Interviewer: What is the target, and where does the binder sit?

Designer: It is an HPF/RaiA family ribosome-associated protein from a Gemmatimonadota bacterium. The binder, a nanobody, is modelled against several of its strands and a neighbouring helix. Nothing here is measured in a lab: structures and outcomes are all computed predictions.

Interviewer: The target sequence is: MIPTRITAHGCEISSTVRTQAEGLAQRWPRFDPAVMEVSFVFGMEGRDHTSEAIVSRRRRQAVVASGQGPDFRVALDDLDCHMRRILRKDRQKRKDYRNS

The starting nanobody is: DVQLVESGGGLVNPGGSLRLSCAASGRTISSDSMGWFRQAPGKEREFVVAITWGGITSDAVSLEGRFTISRDNAKNTVYLQINSLRPEDTAVYYCASVRRRGAYPFGDEDNYDYWGQGTLVTVSS

Backbone model:
């Protein structure tokens, strides 16, 4: 199981939102098996609900993604979309080593 | 858009500690991810540590946790605490920023849009 940490800044999150976040963290290794740990931060920017995640990886640099929306469920869906895309793409980029 | 100015570099003895500052001007950086990079003489610039706009930090694994980033949004400033300094830490240290966006690799310098001019840290041998 992927260790998952959840923090809220100036807001409260429901058990449903917490469960959704934990579920995302357990599914993200499907896109990059190097995933070791996930941290989420929830917050508010004006009326927008924000979510952010950083994903720690074995022997690879971390990936950060964010999402926002009219509630935290939508913010997490937005975040998930960005995270899945970058996990697939960044894995391929790292394997292709470029000459400096 | 934003200007970043590093300060606090200088000559230190091995085993010592140093705190670098990165002052931002032109706009607030509260919605930016901020990173520290360094370049030793004759080497490529490398990632040291970064902090997200949400306050999550991540550092280069090879640096063994000796580098700690912090931010003070009220002062529009980011700090780098360097502990247990070694001669190999001798480098020019750069502060960099990127505005919040969808997703990116955290330690990849190509993702940072704004850069300071750097501050030199020299660790005597």
């Amino acid at each position: 199981m992927i260790p998952t940490r959840i923090t809220a800044h100036g807001c409260e999150i429901s058990s449903t939102v917490r469960t959704q976040a934990e579920g995302l963290a357990q599914r993200w290794p499907r896109f990059d098996p190097a995933v070791m740990e996930v941290s989420f931060v929830f917050g508010m920017e004006g009326r927008d609900h924000t979510s952010e995640a950083i994903v720690s990886r074995r022997r690879r640099q971390a990936v950060v993604a964010s999402g926002q929306g009219p509630d935290f469920r939508v913010a997490l869906d937005d975040l998930d979309c960005h995270m899945r895309r970058i996990l697939r793409k960044d894995r391929q980029k790292r394997k292709d080593y470029r000459n400096s | 858009d934003v200007q970043l100015v590093e300060s606090g570099g200088g000559l230190v003895n091995p085993g010592g500690s140093l705190r670098l500052s990165c002052a931002a001007s032109g706009r607030t950086i509260s919605s930016d991810s901020m990173g520290w990079f360094r370049q030793a003489p004759g080497k490529e610039r490398e990632f040291v540590v970064a902090i997200t706009w949400g306050g999550i930090t991540s550092d280069a694994v090879s640096l063994e946790g000796r580098f700690t980033i912090s931010r003070d949004n009220a002062k529009n400033t980011v700090y780098l605490q360097i502990n247990s300094l070694r001669p190999e830490d001798t480098a020019v240290y750069y502060c960099a920023s990127v505005r919040r966006r969808g997703a990116y690799p955290f330690g990849d310098e190509d993702n940072y849009d704004y850069w300071g001019q750097g501050t030199l840290v020299t660790v005597s041998s």

How do they meet?

Designer: Numbering sequentially along each chain, the binder's CDR2 loop faces target Ser39, Val41, Glu52 and Ile54. CDR3 runs along the target's Ala62 to Ser66 and reaches the helix. Each mutant is built on and compared with the reference, the best design so far.

Interviewer: Binder Thr52 hydrogen-bonds to target Glu52 and rests against it and Val64. Is the binder improved by T52S?

Designer: It appears so, and this becomes the reference. Serine keeps the hydrogen bond without the packing, though binder Arg101 loses a backbone bond to target Ser66. The hydroxyl may fit more easily without threonine's methyl.

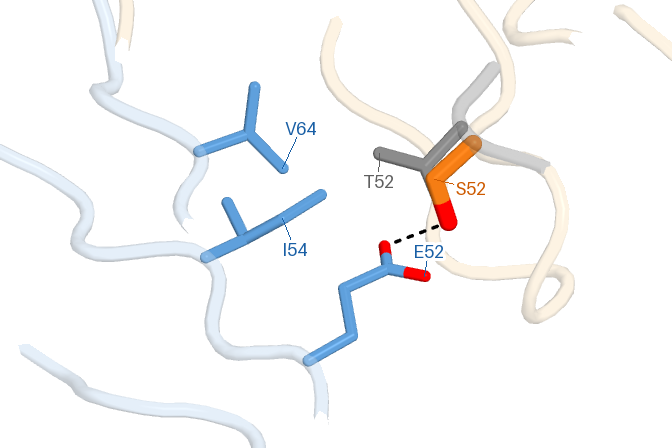
T52S beside target Glu52, Ile54 and Val64, with the old side chain gray, the new one orange and target residues blue. Throughout, dashed lines are the polar contacts of just the one model drawn; only those that persist from model to model count as bonds in the text.

Interviewer: Binder Ile56 lies against target Ser39, Val41 and Ile54. Is I56Q worth making?

Designer: Probably, yes. A gain in binding is predicted, so it carries forward. Glutamine retains those contacts and adds hydrogen bonds to target Glu52 and to Ser39's side chain and backbone. Binder Arg101 also regains its bond. An amide seems to suit this partly polar patch.

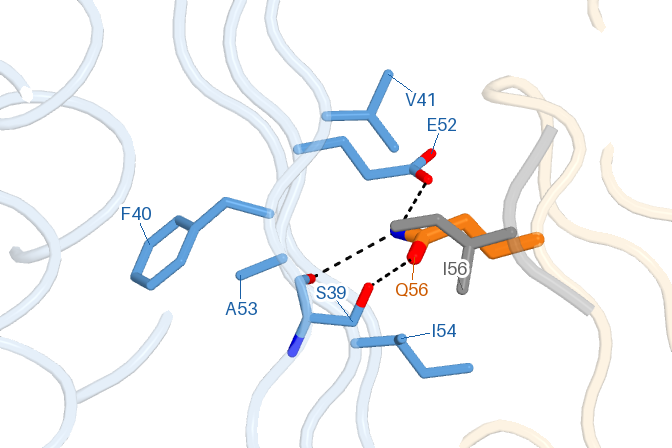
I56Q among target Ser39, Val41, Glu52 and Ile54.

Interviewer: Binder Ser52 bonds to target Glu52, Gly102 pairs backbones with target Ser66, Ala103 touches target Ala65, His82 and Ile86, and Asp110 has no consistent partner. Is binding better after S52N, G102D, A103P and D110I together?

Designer: No, it is predicted to be far worse, with no reliable placement on the target. Aspartate and proline might disrupt CDR3's backbone pairing, but no single substitution can be blamed.

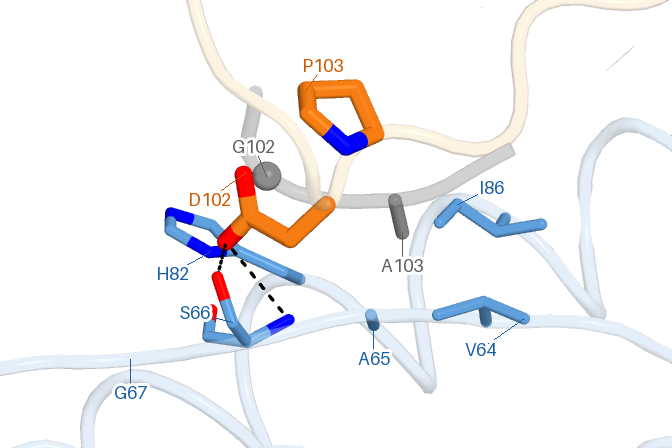
G102D and A103P near target Ala65, Ser66, His82 and Ile86.

Interviewer: Binder Tyr104 touches target Val64, and their backbones hydrogen-bond. Does Y104P make a weaker binder?

Designer: Yes, far weaker in the prediction, and the bound arrangement becomes uncertain. Proline has no backbone amide hydrogen and restricts the chain's shape, which probably breaks the pairing.

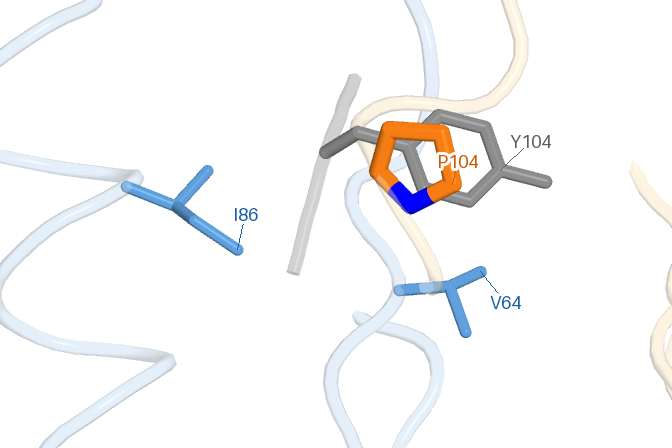
Y104P beside target Val64 and Ile86.

Interviewer: Binder Ser52 hydrogen-bonds to target Glu52. Should S52D count as a gain-of-binding mutant?

Designer: No, a large loss is predicted, and no dependable complex emerges. The likely problem is replacing a hydrogen-bond donor with a negative charge right beside the target's glutamate.

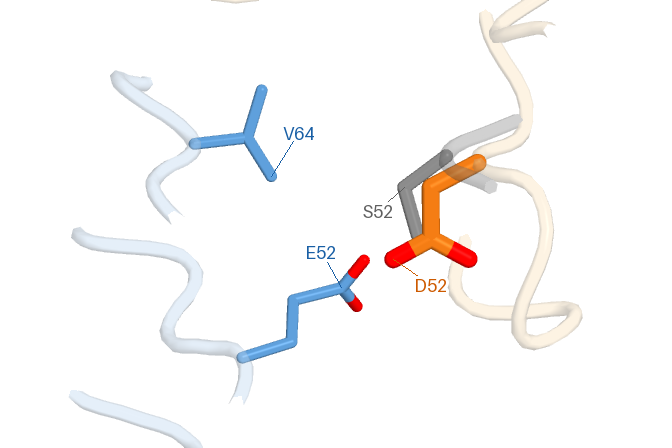
S52D laid onto the earlier design's pose, beside target Glu52 and Val64.

Interviewer: Binder Pro105 sits against target Gln61 and Ile86. Is binding impaired by P105N?

Designer: Not at all; predicted binding is greatly enhanced, making this the reference. Asparagine touches target Val63 and Asp90 and hydrogen-bonds to the latter. Binder Trp53 gains a backbone bond to target Glu52, while binder Arg101 trades its backbone bond for a salt bridge with target Glu45. Replacing the rigid ring with a polar group may let both loops settle better.

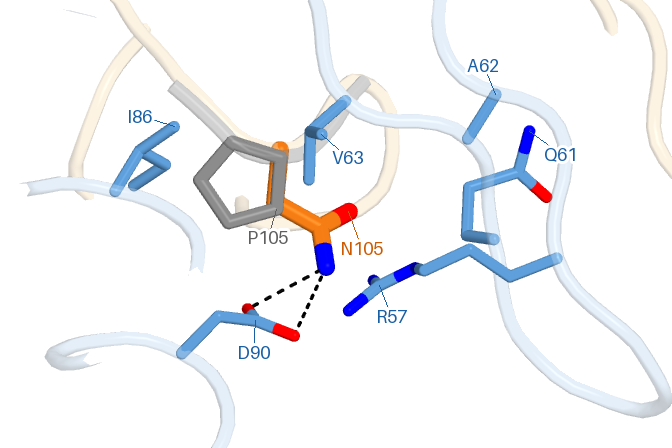
P105N among target Gln61, Val63, Ile86 and Asp90.

Interviewer: In this reference, binder Asp110 forms a salt bridge with target Lys93. Does D110E improve the binder?

Designer: It appears not; predicted binding hardly changes, so the reference stays. The longer glutamate finds no lasting partner, suggesting that this bridge is dispensable.

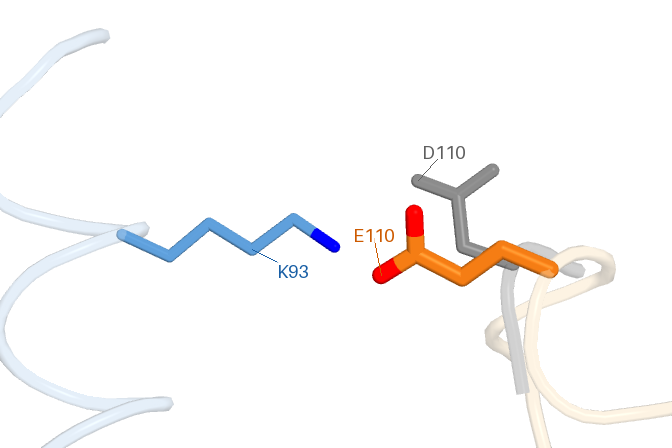
D110E near target Lys93.

Interviewer: Binder Asp108 also bridges to target Lys93. Is D108F worthwhile?

Designer: Probably not; binding is predicted to fall. Phenylalanine lies against target Asp90 and Lys93 but cannot pair charges, and binder Asn105 loses its packing with Asp90. A nonpolar ring seems a poor exchange on this charged stretch of helix.

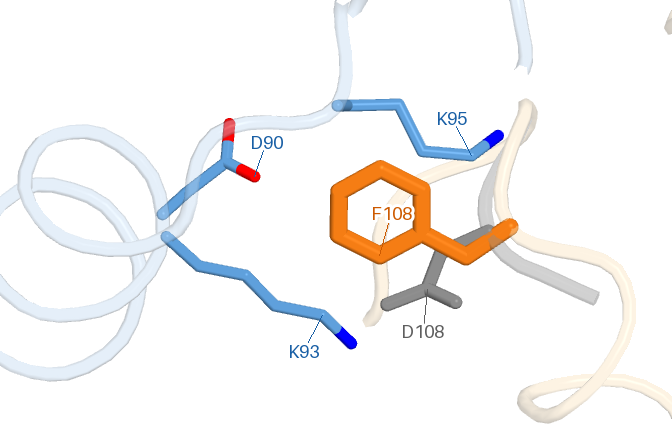
D108F beside target Asp90, Lys93 and Lys95.

Interviewer: Binder Ser52, Trp53 and Gln56 all bond to target Glu52. Trp53 also covers target Val64 to Ser66, Gln56 bonds to target Ser39, and binder Tyr104 pairs with target Val64. Is binding better after S52T, W53F, Q56R and Y104L, or not?

Designer: It is predicted to be worse. Threonine loses the Glu52 bond, phenylalanine only grazes the target, and binder Gly54 loses its Glu52 bond too. Arginine forms a salt bridge with that glutamate, and leucine preserves tyrosine's contacts. The disturbed CDR2 network may be responsible, but the effects cannot be separated.

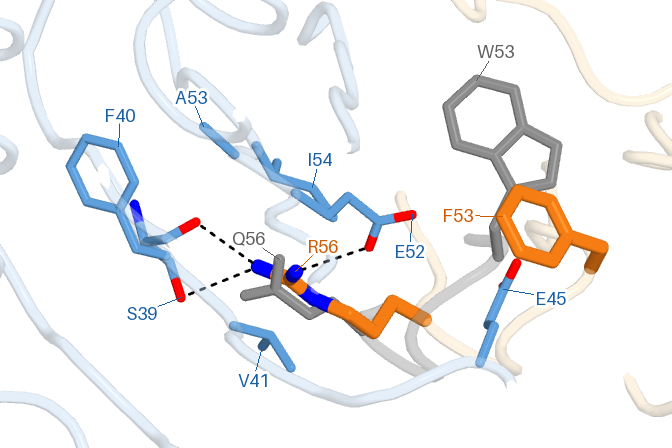
Q56R and W53F near target Ser39, Val41, Glu45, Glu52 and Ile54.

Interviewer: Binder Arg101 bridges to target Glu45 and hydrogen-bonds to Ser66. Does R101L weaken the binder?

Designer: Yes, it is modelled as weaker. Leucine holds no consistent contact, and although binder Arg100 takes over Glu45, that apparently does not make up for losing a polar residue beside target Ser66.

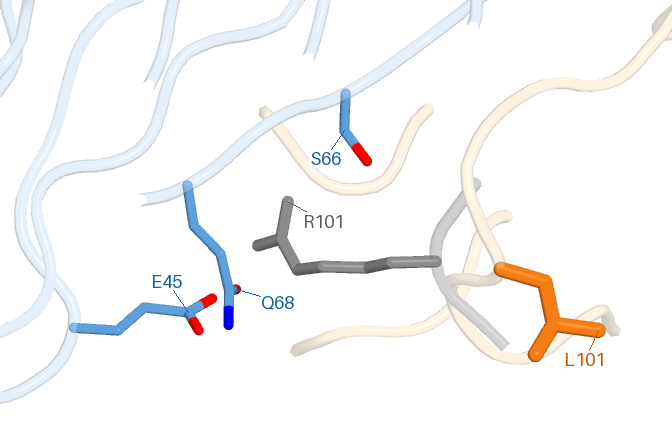
R101L near target Glu45, Ser66 and Gln68.

Interviewer: Binder Phe106 nestles against target Ile54, Ala62 and Val64, pairing backbones with Ala62. Is F106W a gain-of-binding mutant?

Designer: No, it is expected to lose binding. Tryptophan still touches Ile54 and Val64 but lets go of Ala62, and binder Trp53, Tyr104 and Asn105 each lose some packing. The larger ring probably pushes the loop out of line.

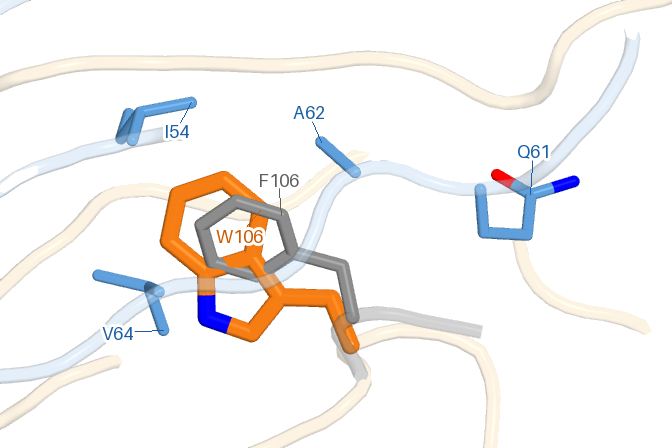
F106W among target Ile54, Ala62 and Val64.

Interviewer: Binder Gly107 just brushes target Gln61. Does G107A impair binding?

Designer: No, predicted binding is preserved, but without a gain the reference stays. Alanine rests against Gln61, and binder Val61 adds a backbone bond to the same target residue. A methyl seems to fit while contributing little.

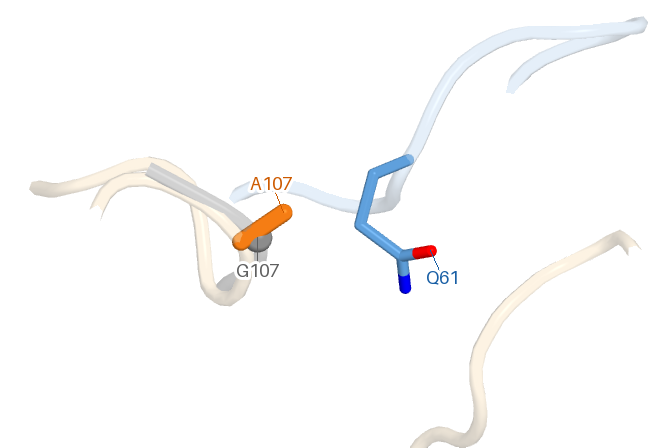
G107A beside target Gln61.

Interviewer: Back at binder Ser52, with its bond to target Glu52, is the binder improved by S52L?

Designer: It appears not; computed binding worsens sharply. Leucine reaches target Ile54 and Val64 but gives up the hydrogen bond, and binder Trp53 loses its own Glu52 bond and much of its packing. The bulk probably displaces that neighbour.

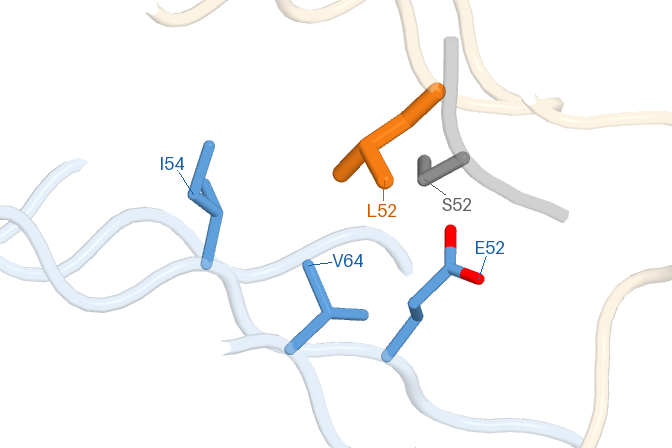
S52L beside target Glu52, Ile54 and Val64.

Interviewer: Binder Gln56 hydrogen-bonds to target Ser39 and Glu52. Is Q56R worth making alone?

Designer: Probably not; binding is predicted to fall steeply. Arginine bonds to target Thr7 and Ser39, but leaves Glu52 and approaches target Arg5, where repulsion is plausible. In the earlier combined mutant it paired with Glu52 instead, which may explain that milder loss.

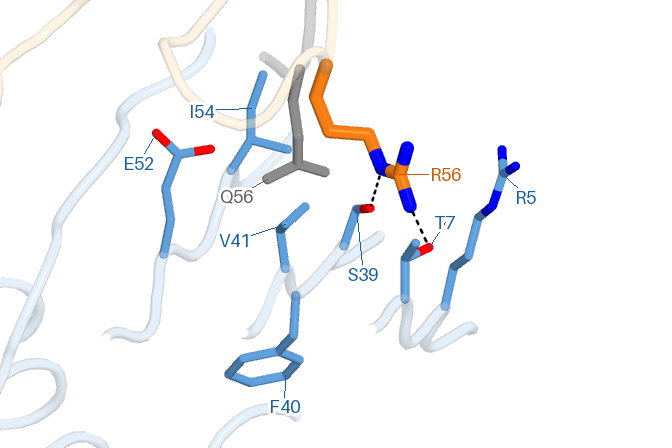
Q56R near target Arg5, Thr7, Ser39 and Glu52.

Interviewer: Binder Asp59 makes only glancing contact with target Gln61. Is binding better after D59G?

Designer: Not better; it is predicted to be about the same, so aspartate stays. Glycine is equally peripheral, though binder Val61 gains a backbone bond to target Gln61. This side chain seems to matter little.

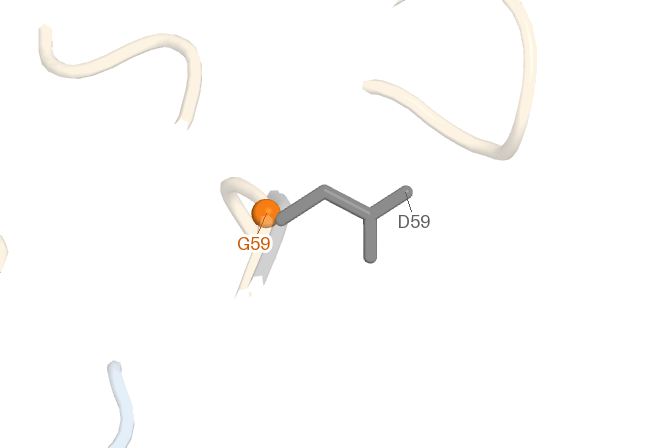
D59G, with no target residue close enough to draw.

Interviewer: Does S52G, removing the binder side chain that bonds to target Glu52, make a weaker binder?

Designer: Yes, much weaker by prediction. Glycine scarcely reaches Glu52. Binder Trp53 contacts that glutamate differently, losing its backbone bond and its packing against target Val64 and Ala65. Smallness alone seems insufficient without the hydroxyl.

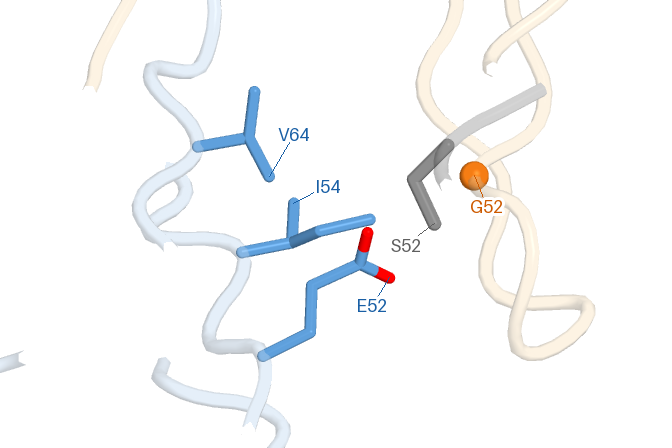
S52G beside target Glu52, Ile54 and Val64.

Interviewer: Binder Thr57 skims target Ile54. Should T57E be considered a gain in binding?

Designer: No, it is predicted to be neutral and is not kept. Glutamate makes no persistent contact, so its charge probably lies clear of the interface.

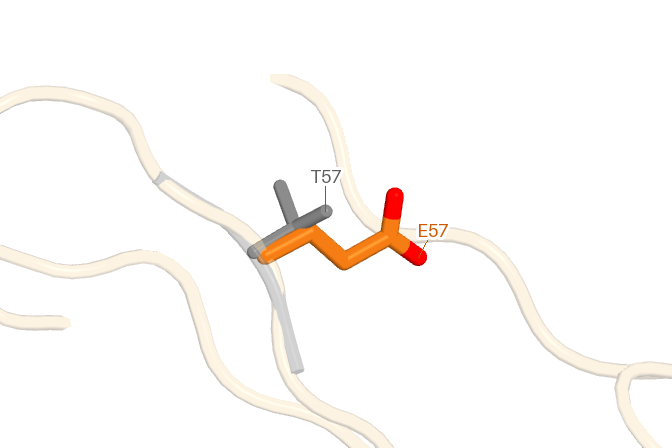
T57E, with no target residue near enough to show.

Interviewer: Binder Gly54's backbone bonds to target Glu52, Gln56 to target Ser39 and Glu52, and Asn105 to target Asp90, while Asp108 bridges to target Lys93. Is binding impaired by G54Y, Q56N, N105R and D108Y together?

Designer: Yes, severely, according to the prediction, which offers no trustworthy bound arrangement. Disturbing polar contacts in both loops at once may be too much, though each substitution's share is unknown.

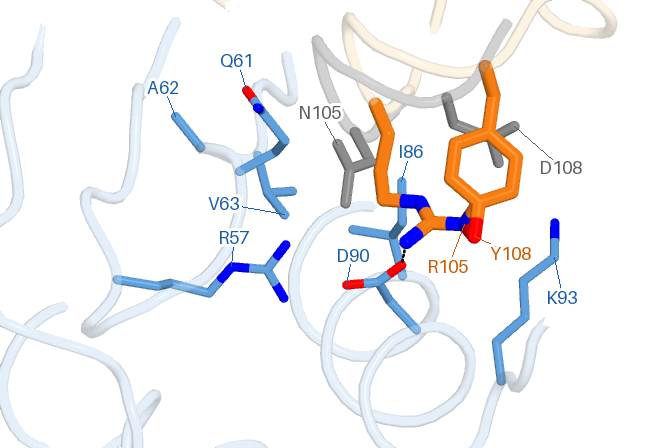
N105R and D108Y near target Val63, Ile86, Asp90 and Lys93.

Interviewer: Binder Gly54 has that backbone bond to target Glu52, Arg100 lacks a stable partner, and Gly102 and Tyr104 pair backbones with target Ser66 and Val64. Is the binder improved by G54H, R100K, G102S and Y104L?

Designer: It appears so; predicted binding rises, and all four carry forward. Those backbone bonds survive, while histidine adds packing against target Glu52 and serine against target His82. Lysine takes over the target Glu45 bridge from binder Arg101, which now holds Ser66 through a backbone bond. Extra contact around intact backbone pairing may explain the gain, but no substitution can be credited alone.

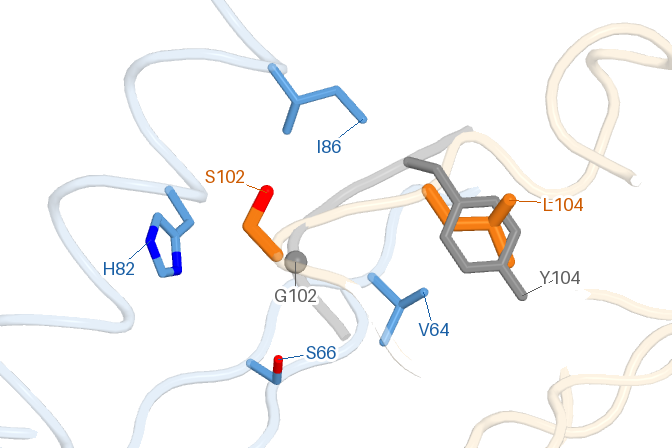
Y104L and G102S near target Val64, Ser66, His82 and Ile86.

Interviewer: Which design is best overall?

Designer: That one, combining T52S, G54H, I56Q, R100K, G102S, Y104L and P105N. It has a confidently modelled interface and is predicted to bind far better than the start.

Its sequence is: DVQLVESGGGLVNPGGSLRLSCAASGRTISSDSMGWFRQAPGKEREFVVAISWHGQTSDAVSLEGRFTISRDNAKNTVYLQINSLRPEDTAVYYCASVRKRSALNFGDEDNYDYWGQGTLVTVSS

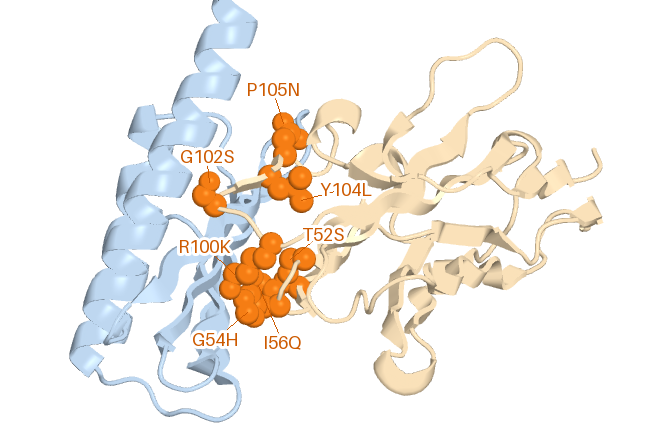
The final complex, with the target pale blue, the binder pale orange and side chains that differ from the start as orange spheres.

Interviewer: What does this target want from a binder?

Designer: In CDR2, the predictions favor hydrogen bonds around target Glu52: a small hydroxyl at binder position 52, backbone bonds from 53 and 54, and glutamine's neutral amide at 56, which also reaches target Ser39.

In CDR3, they favor backbone pairing from binder positions 102, 104 and 106 to target Ser66, Val64 and Ala62, with phenylalanine at 106 covering the nonpolar patch. Asparagine is preferred to proline at binder 105, although its bond to target Asp90 is absent from the final model. At the edges, they favor a positive side chain near target Glu45, arginine at binder 101, and binder Asp108 facing target Lys93.

They argue against aspartate, leucine or glycine at binder 52, arginine at 56, proline at 104, tryptophan at 106, and nonpolar replacements at 101 or 108.